# A nanobody against a DUF1499 domain-containing protein

The target was a DUF1499 domain-containing protein from Aquisalinus.

Target sequence: MIDFLTFTRPSRPNNYLACTEEHCPKAGCDLPAPVFDVPLAQLVEAWEALIAEQPRLEETARSSDGWQREYVQRTRFLHLPDTITVRFVAGEEGGLPATRVLLHSQARYGYYDFGVNKQRVLGWLADLERRLPLK

Starting nanobody, numbered sequentially along the chain: QVQLVESGGGLVQAEGSLRLSCLVSGDIPSGATLGWYRQAPGKQREFVARIHDNYPPRYADSVRGRFTISKDNSKKTLYLQMGSLQPEDTAVYYCRLRRLLGYWGQGTQVTVSS

Modelled complex:
């Protein structure tokens, strides 16, 4: 699995990353990682419900603490594998929950992804915000 | 692009009440987080309340029990009912709509005299 603190991204237009400068200091960010106004367990529960609705998706790895997970989703017609990595980050602001999602999606093969990874990240985060209040 | 317009601010005596409104220029998106924030002179903007379809409202400790957040999707309006107002509630009040992108209103002044 990706180590968000140390990984770098190739310059190829075949991936998309929602993160922060603190959590992804070497990779940069395409989108600020969203912050949710719920405890970590509720964030993970909503994520699992979202994941269960996704077609052609398989979980391929999980960290020992369970807060980082890796998936492979295959495209509809060509069955090309994309690797998705999520990290759930606990936090608080003023004594209230401030939990964050780090999300990376990258084509396994090829130079171009035709916007697929960007569309997935934006679409899945939009679905999460429909399920959970943002901070 | 979404626009937010606050109204209902004004001068009120301590222990008084006000109701703020925030008109959204389009339909309120399903699953949006809407909220109220305030900024007193010389202070940072602070959280007041937020509402989301799937969760109970949340309030800052300083206003809990005195303020009520609500919305009416058919009127495209977010509300803040403020009761038992005190001079320390004096601030410019802003509404906010959150999806992946966030939008702010221009603010409405609330002044509570002693």
């Amino acid at each position: 699995m990706i180590d968000f603190l140390t990984f770098t991204r190739p310059s190829r237009p075949n991936n998309y990353l929602a993160c922060t400068e603190e959590h992804c200091p070497k990779a940069g960010c395409d989108l600020p990682a969203p912050v949710f106004d719920v405890p970590l367990a509720q964030l993970v529960e909503a994520w699992e419900a979202l994941i269960a609705e996704q077609p052609r998706l398989e979980e391929t790895a999980r960290s020992s603490d369970g807060w980082q997970r890796e998936y492979v989703q295959r495209t509809r017609f060509l069955h090309l594998p994309d690797t998705i990595t999520v990290r759930f980050v606990a936090g608080e602001e003023g004594g209230l929950p401030a939990t964050r999602v780090l999300l990376h999606s990258q084509a396994r093969y090829g130079y171009y992804d035709f916007g697929v990874n960007k569309q997935r990240v934006l679409g899945w985060l939009a679905d999460l915000e429909r399920r959970l209040p943002l901070k | 692009q979404v626009q937010l317009v606050e109204s209902g601010g004004g001068l009120v005596q301590a222990e008084g009440s006000l109701r703020l409104s925030c008109l959204v220029s389009g339909d309120i998106p399903s699953g949006a987080t809407l909220g109220w924030y305030r900024q007193a002179p010389g202070k940072q903007r602070e959280f007041v309340a937020r509402i989301h379809d799937n969760y109970p409202p949340r309030y800052a400790d300083s206003v809990r029990g005195r303020f009520t957040i609500s919305k009416d999707n058919s009127k495209k309006t977010l509300y803040l009912q403020m009761g038992s107002l005190q001079p320390e509630d004096t601030a410019v009040y802003y509404c906010r709509l959150r999806r992946l992108l966030g939008y702010w209103g221009q603010g409405t002044q609330v002044t509570v005299s002693s």

The structures and effects described here are a model's predictions, plausible but untested by experiment.

## The loops around the target's last helix

The first candidate combined G31N in CDR1 with N54R in CDR2. The binder's Gly31 had grazed target Glu129 and Arg130, and its Asn54 had hydrogen-bonded to the backbone of Arg130. The pair was predicted to bind worse, so the starting sequence remained the working design. No reliable pose emerged. An arginine beside target Arg130 may have been repelled, but the two edits could not be separated.

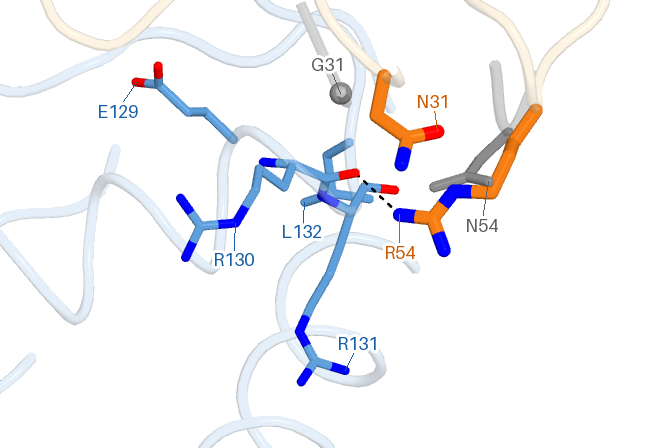
G31N and N54R near target Glu129 and Arg130, with old side chains in gray, new ones in orange and target residues in blue. The close-ups each come from a single predicted structure, whose polar contacts are dashed; the text follows the consensus of the predictions, so the two can differ.

L100I altered a CDR3 leucine that lay against target Leu31 and Glu129 and made a backbone hydrogen bond to Glu129. Predicted binding was essentially unchanged, and the edit was not kept. Isoleucine preserved the bond and the Leu31 contact while trading packing on Glu129 for Leu125 and Ala126, apparently an even exchange.

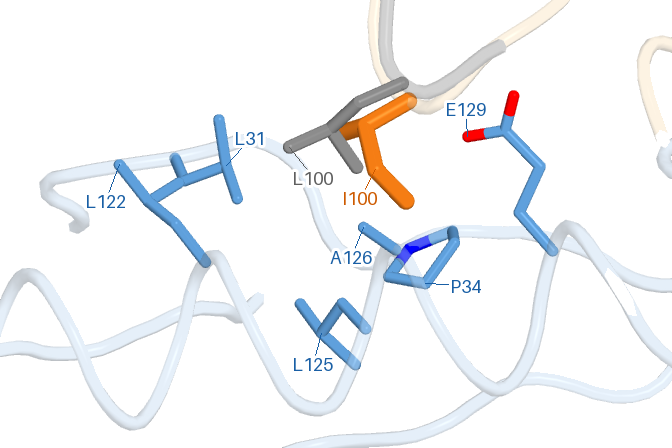
L100I among target Leu31, Leu125, Ala126 and Glu129.

## CDR2 and the start of the target's tail

Y55P replaced a binder tyrosine that rested on target Val38, Leu132 and Pro133 and hydrogen-bonded to Gln42. The result was a predicted loss, and Tyr55 stayed. The model could not place this candidate with confidence. Proline lacks the aromatic ring and restricts the backbone, and either could have mattered.

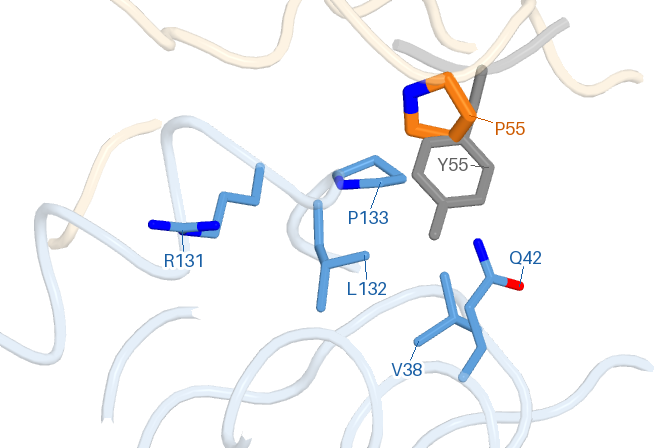
Y55P beside target Val38, Gln42, Leu132 and Pro133.

Y55H put histidine in place of the same tyrosine. This candidate was predicted to bind better and became the working design. His55 gave up Val38 and Gln42 but still covered target Leu132 and Pro133, and it formed a hydrogen bond to the backbone of Arg131. The smaller ring probably kept the useful packing while bringing a polar nitrogen within reach of the main chain.

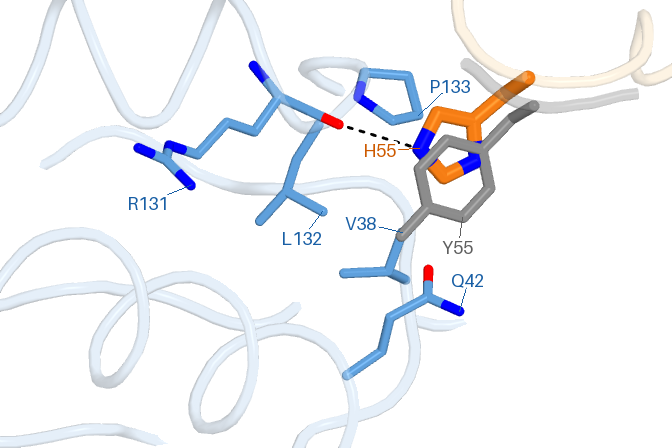
Y55H with target Gln42, Arg131, Leu132 and Pro133.

## Contacts along the helix and tail

N54L and R98N came together. The binder's Asn54 had bonded to the backbone of target Arg130, while Arg98 in CDR3 had leaned on Leu134 and bonded to the backbone of Lys135. The pair gave a predicted gain, and both edits were carried forward. Leu54 only brushed Arg130 and Arg131, and Asn98 reproduced both of the arginine's contacts. Removing a positive charge near Lys135 may have helped, but neither edit could be credited alone.

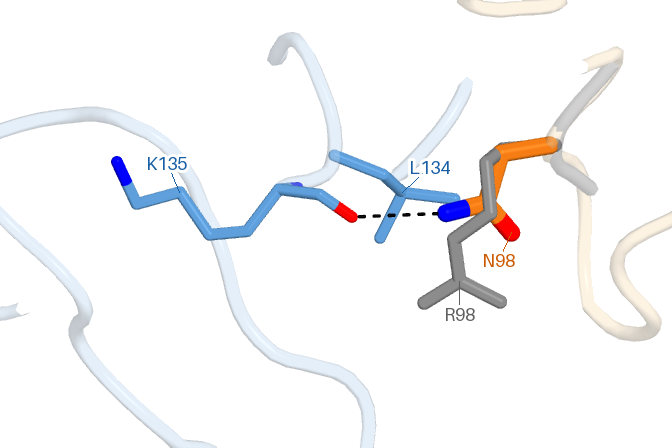
R98N next to target Leu134 and Lys135.

L100W enlarged the binder's Leu100, which by now sat on target Leu122, Leu125 and Glu129 and retained its backbone bond to Glu129. It was expected to hurt badly and was dropped. There was no dependable pose to inspect, but the rigid double ring was plausibly too bulky for this patch of helix.

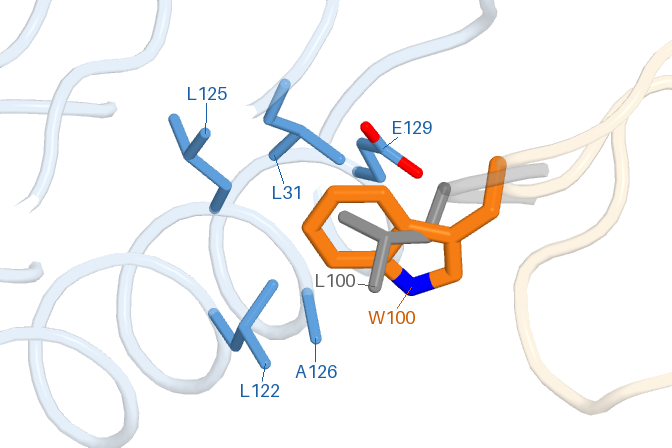
L100W against target Leu122, Leu125 and Glu129.

The next candidate made two CDR3 edits, R96P and N98Y. Arg96 had been in faint contact with target Lys135, and Asn98 had held Leu134 and the Lys135 backbone. A large predicted loss ruled out the pair, and the binding mode was left uncertain. Proline could have distorted the base of the loop, or tyrosine could have crowded the target's tail.

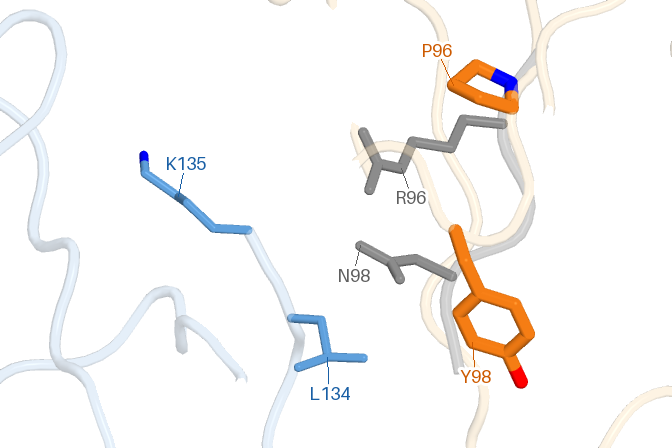
R96P and N98Y, laid onto the working design's pose, near target Leu134 and Lys135.

## The CDR2 face

H52T shortened a binder histidine that hydrogen-bonded to the backbones of target Glu129 and Leu132 and packed against Leu132 and Pro133. The candidate was predicted to bind worse, so His52 was retained. Thr52 kept only the Pro133 contact, probably because it was too short to reach the main chain. Elsewhere, the binder's Leu101 picked up target Leu31 and Pro32, while Leu100 lost Leu122.

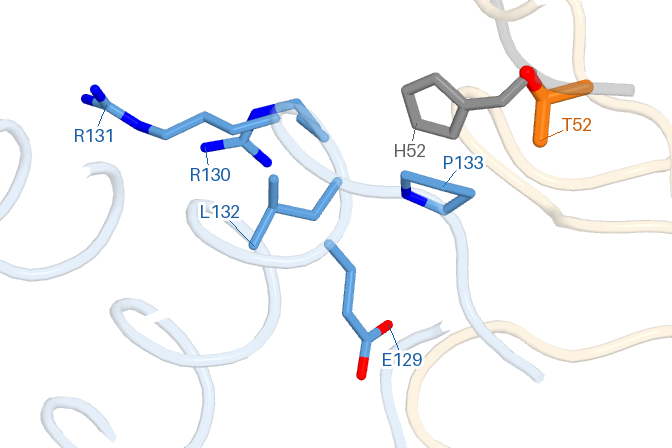
H52T facing target Glu129, Leu132 and Pro133.

L54K put a positive charge where the binder's Leu54 skimmed target Arg130 and Arg131. The predicted loss was large, and leucine stayed. Lysine touched the same two residues just as lightly, so the contacts did not explain the result. Repulsion from the arginines may have contributed, as may the cost of drawing a charged group partly out of water.

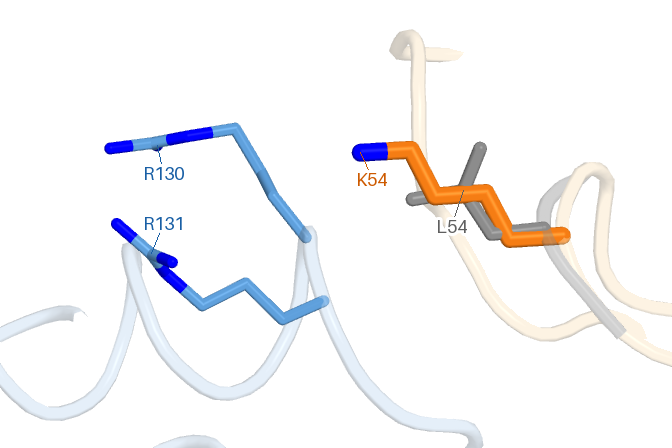
L54K beside target Arg130 and Arg131.

## CDR2 and CDR3 across the site

R50S was paired with L100F. The binder's Arg50 had formed a salt bridge with target Asp37 and lain against Pro133, while Leu100 had covered Leu122, Leu125 and Glu129. Together the edits were expected to hurt severely, and neither was kept. The model found no convincing placement. Serine could not replace the salt bridge, and phenylalanine may have fitted the helix poorly, though their shares were unknown.

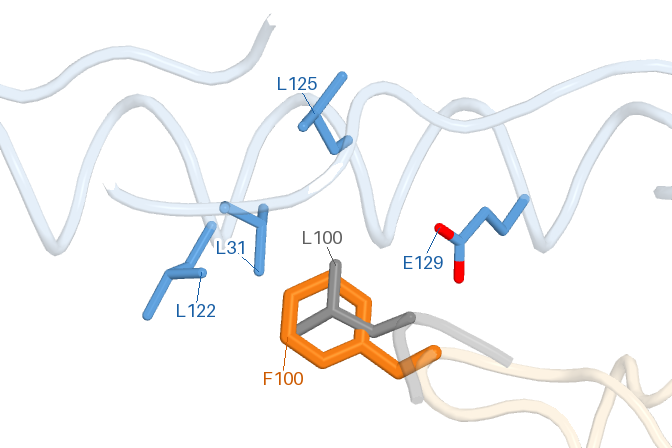
L100F near target Leu122, Leu125 and Glu129.

L54Y and N98W introduced two aromatic rings, one where Leu54 grazed target Arg130 and Arg131, the other where Asn98 met Leu134 and Lys135. This candidate was predicted to bind much worse and was set aside. Its pose was unreliable. As with N98Y, crowding at position 98 was a possible cause, but both rings had been tried there only alongside another edit.

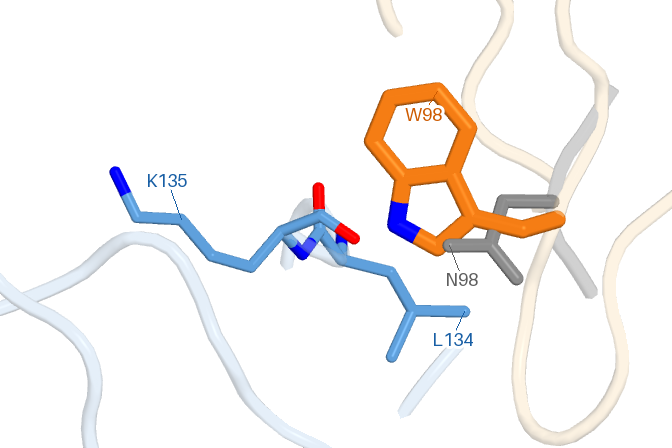
N98W, laid onto the working design's pose, by target Leu134 and Lys135.

R58N came with L100R. The binder's Arg58 had packed on target Asp37 and Leu96 and made a second salt bridge to Asp37, and Leu100 had occupied the helix patch. The outcome was a large predicted loss, leaving the working design as it was. No trustworthy complex was obtained. The pair removed a favorable charge pairing and put a charge against target leucines, and either might have been enough.

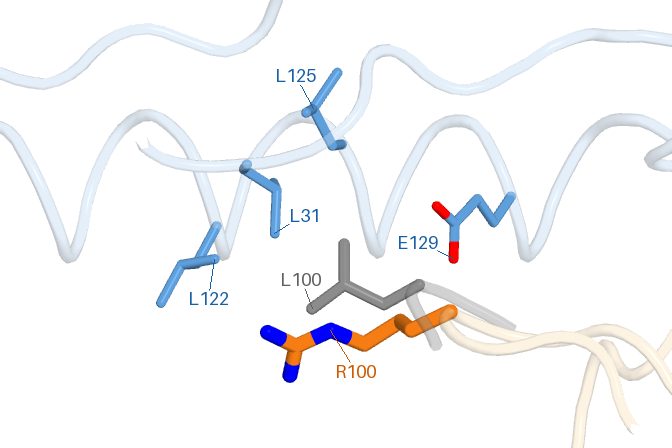
L100R among target Leu122, Leu125 and Glu129.

R99E reversed the charge of a CDR3 arginine that formed a salt bridge with target Glu129 but also lay close to Arg130. Predicted binding fell sharply, and Arg99 was kept. Glu99 sat near Glu129, turning an attraction into a likely repulsion. Pairing with Glu129 seemed to matter more than avoiding the like charge of Arg130.

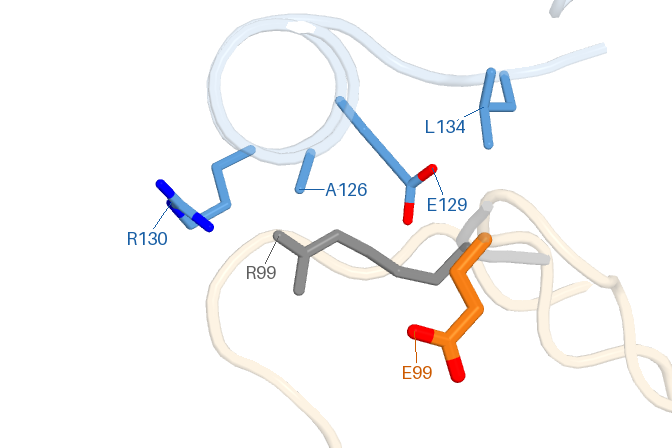
R99E near target Glu129 and Arg130.

Another candidate combined H55N with L100P. The binder's His55 had bonded to the target's Arg131 backbone and covered Leu132 and Pro133, while Leu100 had supplied helix packing and a backbone bond to Glu129. It was predicted to bind far worse and was discarded. With no credible pose, the reason stayed open. Asparagine offers less packing surface than histidine, and proline has no backbone NH to donate a hydrogen bond.

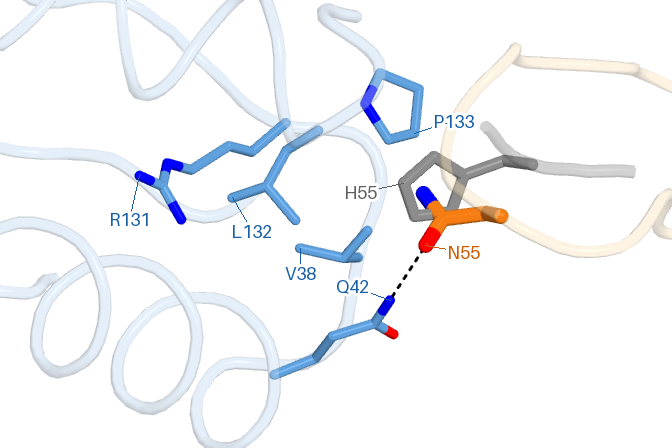
H55N beside target Arg131, Leu132 and Pro133.

## Side chains on the helix surface

L100M exchanged the branched binder leucine on target Leu122, Leu125 and Glu129 for an unbranched side chain. The edit was expected to help and entered the working design. Met100 kept those contacts and the backbone bond, and added Ala126. Its flexibility probably let it follow the helix surface more closely. The binder's Arg96 also gained a bond to the Lys135 backbone, while His52 lost its bond to Leu132.

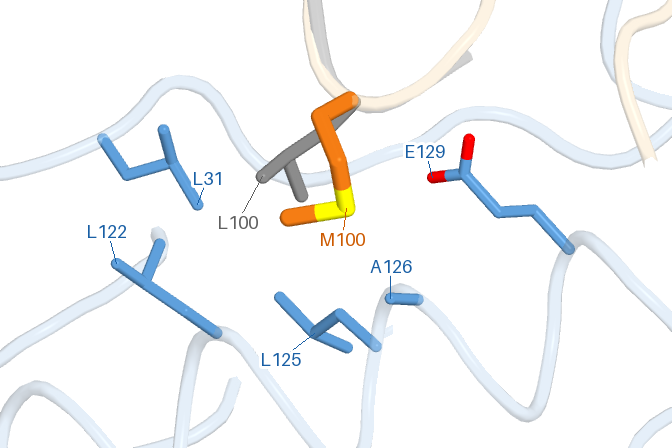
L100M with target Leu122, Leu125, Ala126 and Glu129.

M100I then put isoleucine in place of that methionine, which spanned target Leu122, Leu125, Ala126 and Glu129. A large predicted loss followed, so Met100 remained. Ile100 reached Leu31 and kept the backbone bond but no longer packed on Glu129, and the binder's Arg99 lost a bond to the Ala126 backbone. Branching near the main chain may have shifted the loop. Isoleucine had matched leucine earlier, but that comparison was with a different residue in a different background.

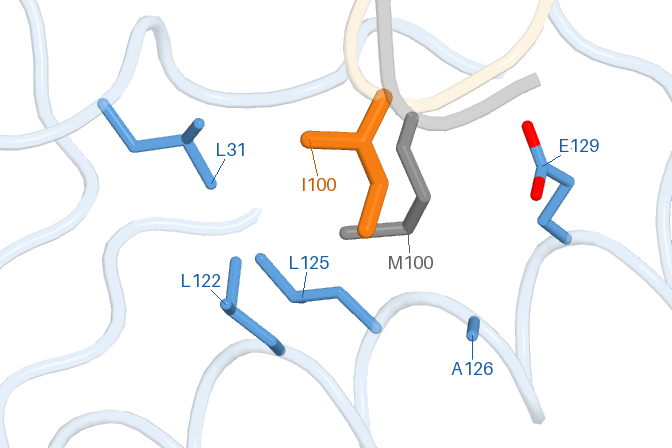
M100I among target Leu31, Leu122, Leu125, Ala126 and Glu129.

L54D placed a negative charge where the binder's Leu54 lightly touched target Arg130 and Arg131. The candidate was predicted to bind much worse and was not adopted. Asp54 formed no salt bridge and merely grazed Arg130, while the binder's Arg58 lost its contact with target Leu96. Since lysine had also fared badly, this position seemed to disfavor either charge, perhaps because nothing repaid the loss of surrounding water.

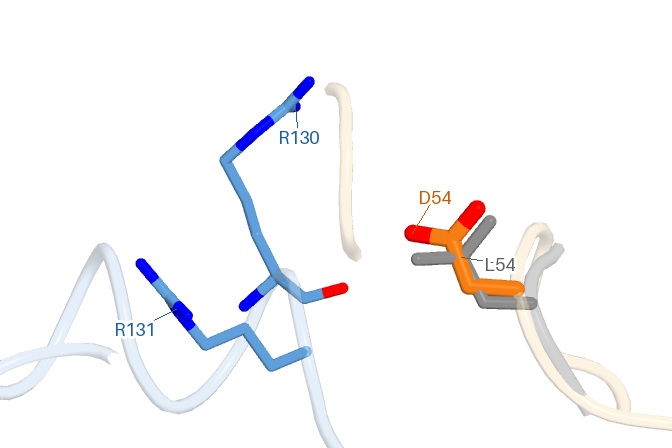
L54D next to target Arg130 and Arg131.

N98D and R99K changed neighboring CDR3 residues. Asn98 had contacted target Leu134 and the Lys135 backbone, and Arg99 had packed on Ala126 and Glu129, bonding to the backbone of the first and forming a salt bridge with the second. The pair produced a large predicted loss and was rejected. The model did not settle on a pose. Aspartate lacks asparagine's side-chain hydrogen-bond donor, and lysine offers fewer bonding directions than arginine, so either could have been responsible.

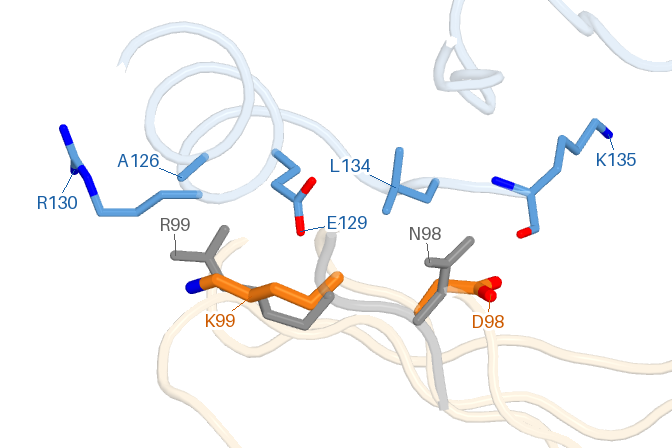
N98D and R99K, laid onto the working design's pose, near target Ala126, Glu129, Leu134 and Lys135.

## The whole interface

The best design carried N54L, Y55H, R98N and L100M. It was predicted to bind far better than the starting nanobody, with a confidently modelled interface.

Final sequence: QVQLVESGGGLVQAEGSLRLSCLVSGDIPSGATLGWYRQAPGKQREFVARIHDLHPPRYADSVRGRFTISKDNSKKTLYLQMGSLQPEDTAVYYCRLNRMLGYWGQGTQVTVSS

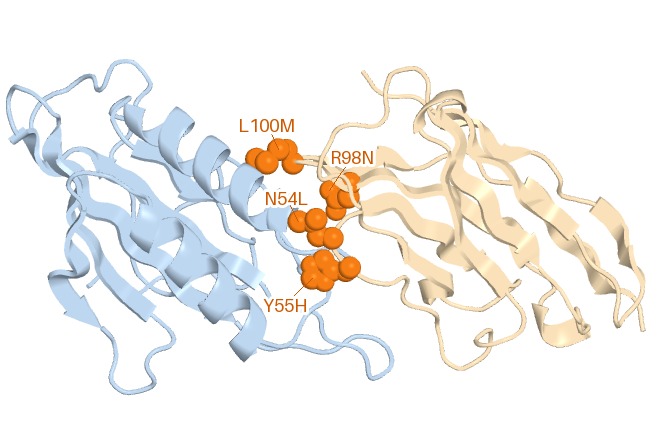
The final complex, with the target in pale blue, the binder in pale orange and side chains that differ from the start as orange spheres.

The predictions favored hydrogen bonds to the exposed backbone of the target's last helix and tail. On the binder, His52 and His55 combined such bonds with ring packing on target Leu132 and Pro133, while Thr33, Arg96 and Asn98 held the backbone of Leu134 and Lys135. Flexible, hydrophobic methionine at binder position 100 best suited the helix patch of Leu122, Leu125, Ala126 and Glu129.

The target's acidic residues were met by binder arginines: Arg99 at Glu129, and Arg50 and Arg58 at Asp37, with Arg58 and framework Phe47 also packing on target Leu96. Of the three arginines, only Arg99 was edited alone.

Single edits argued against either charge at binder position 54, threonine at 52, proline at 55, an acid at 99, and tryptophan at 100 or isoleucine in place of its methionine. Aromatic rings at 98 and prolines in CDR3 also looked unfavorable, though that evidence came only from paired edits.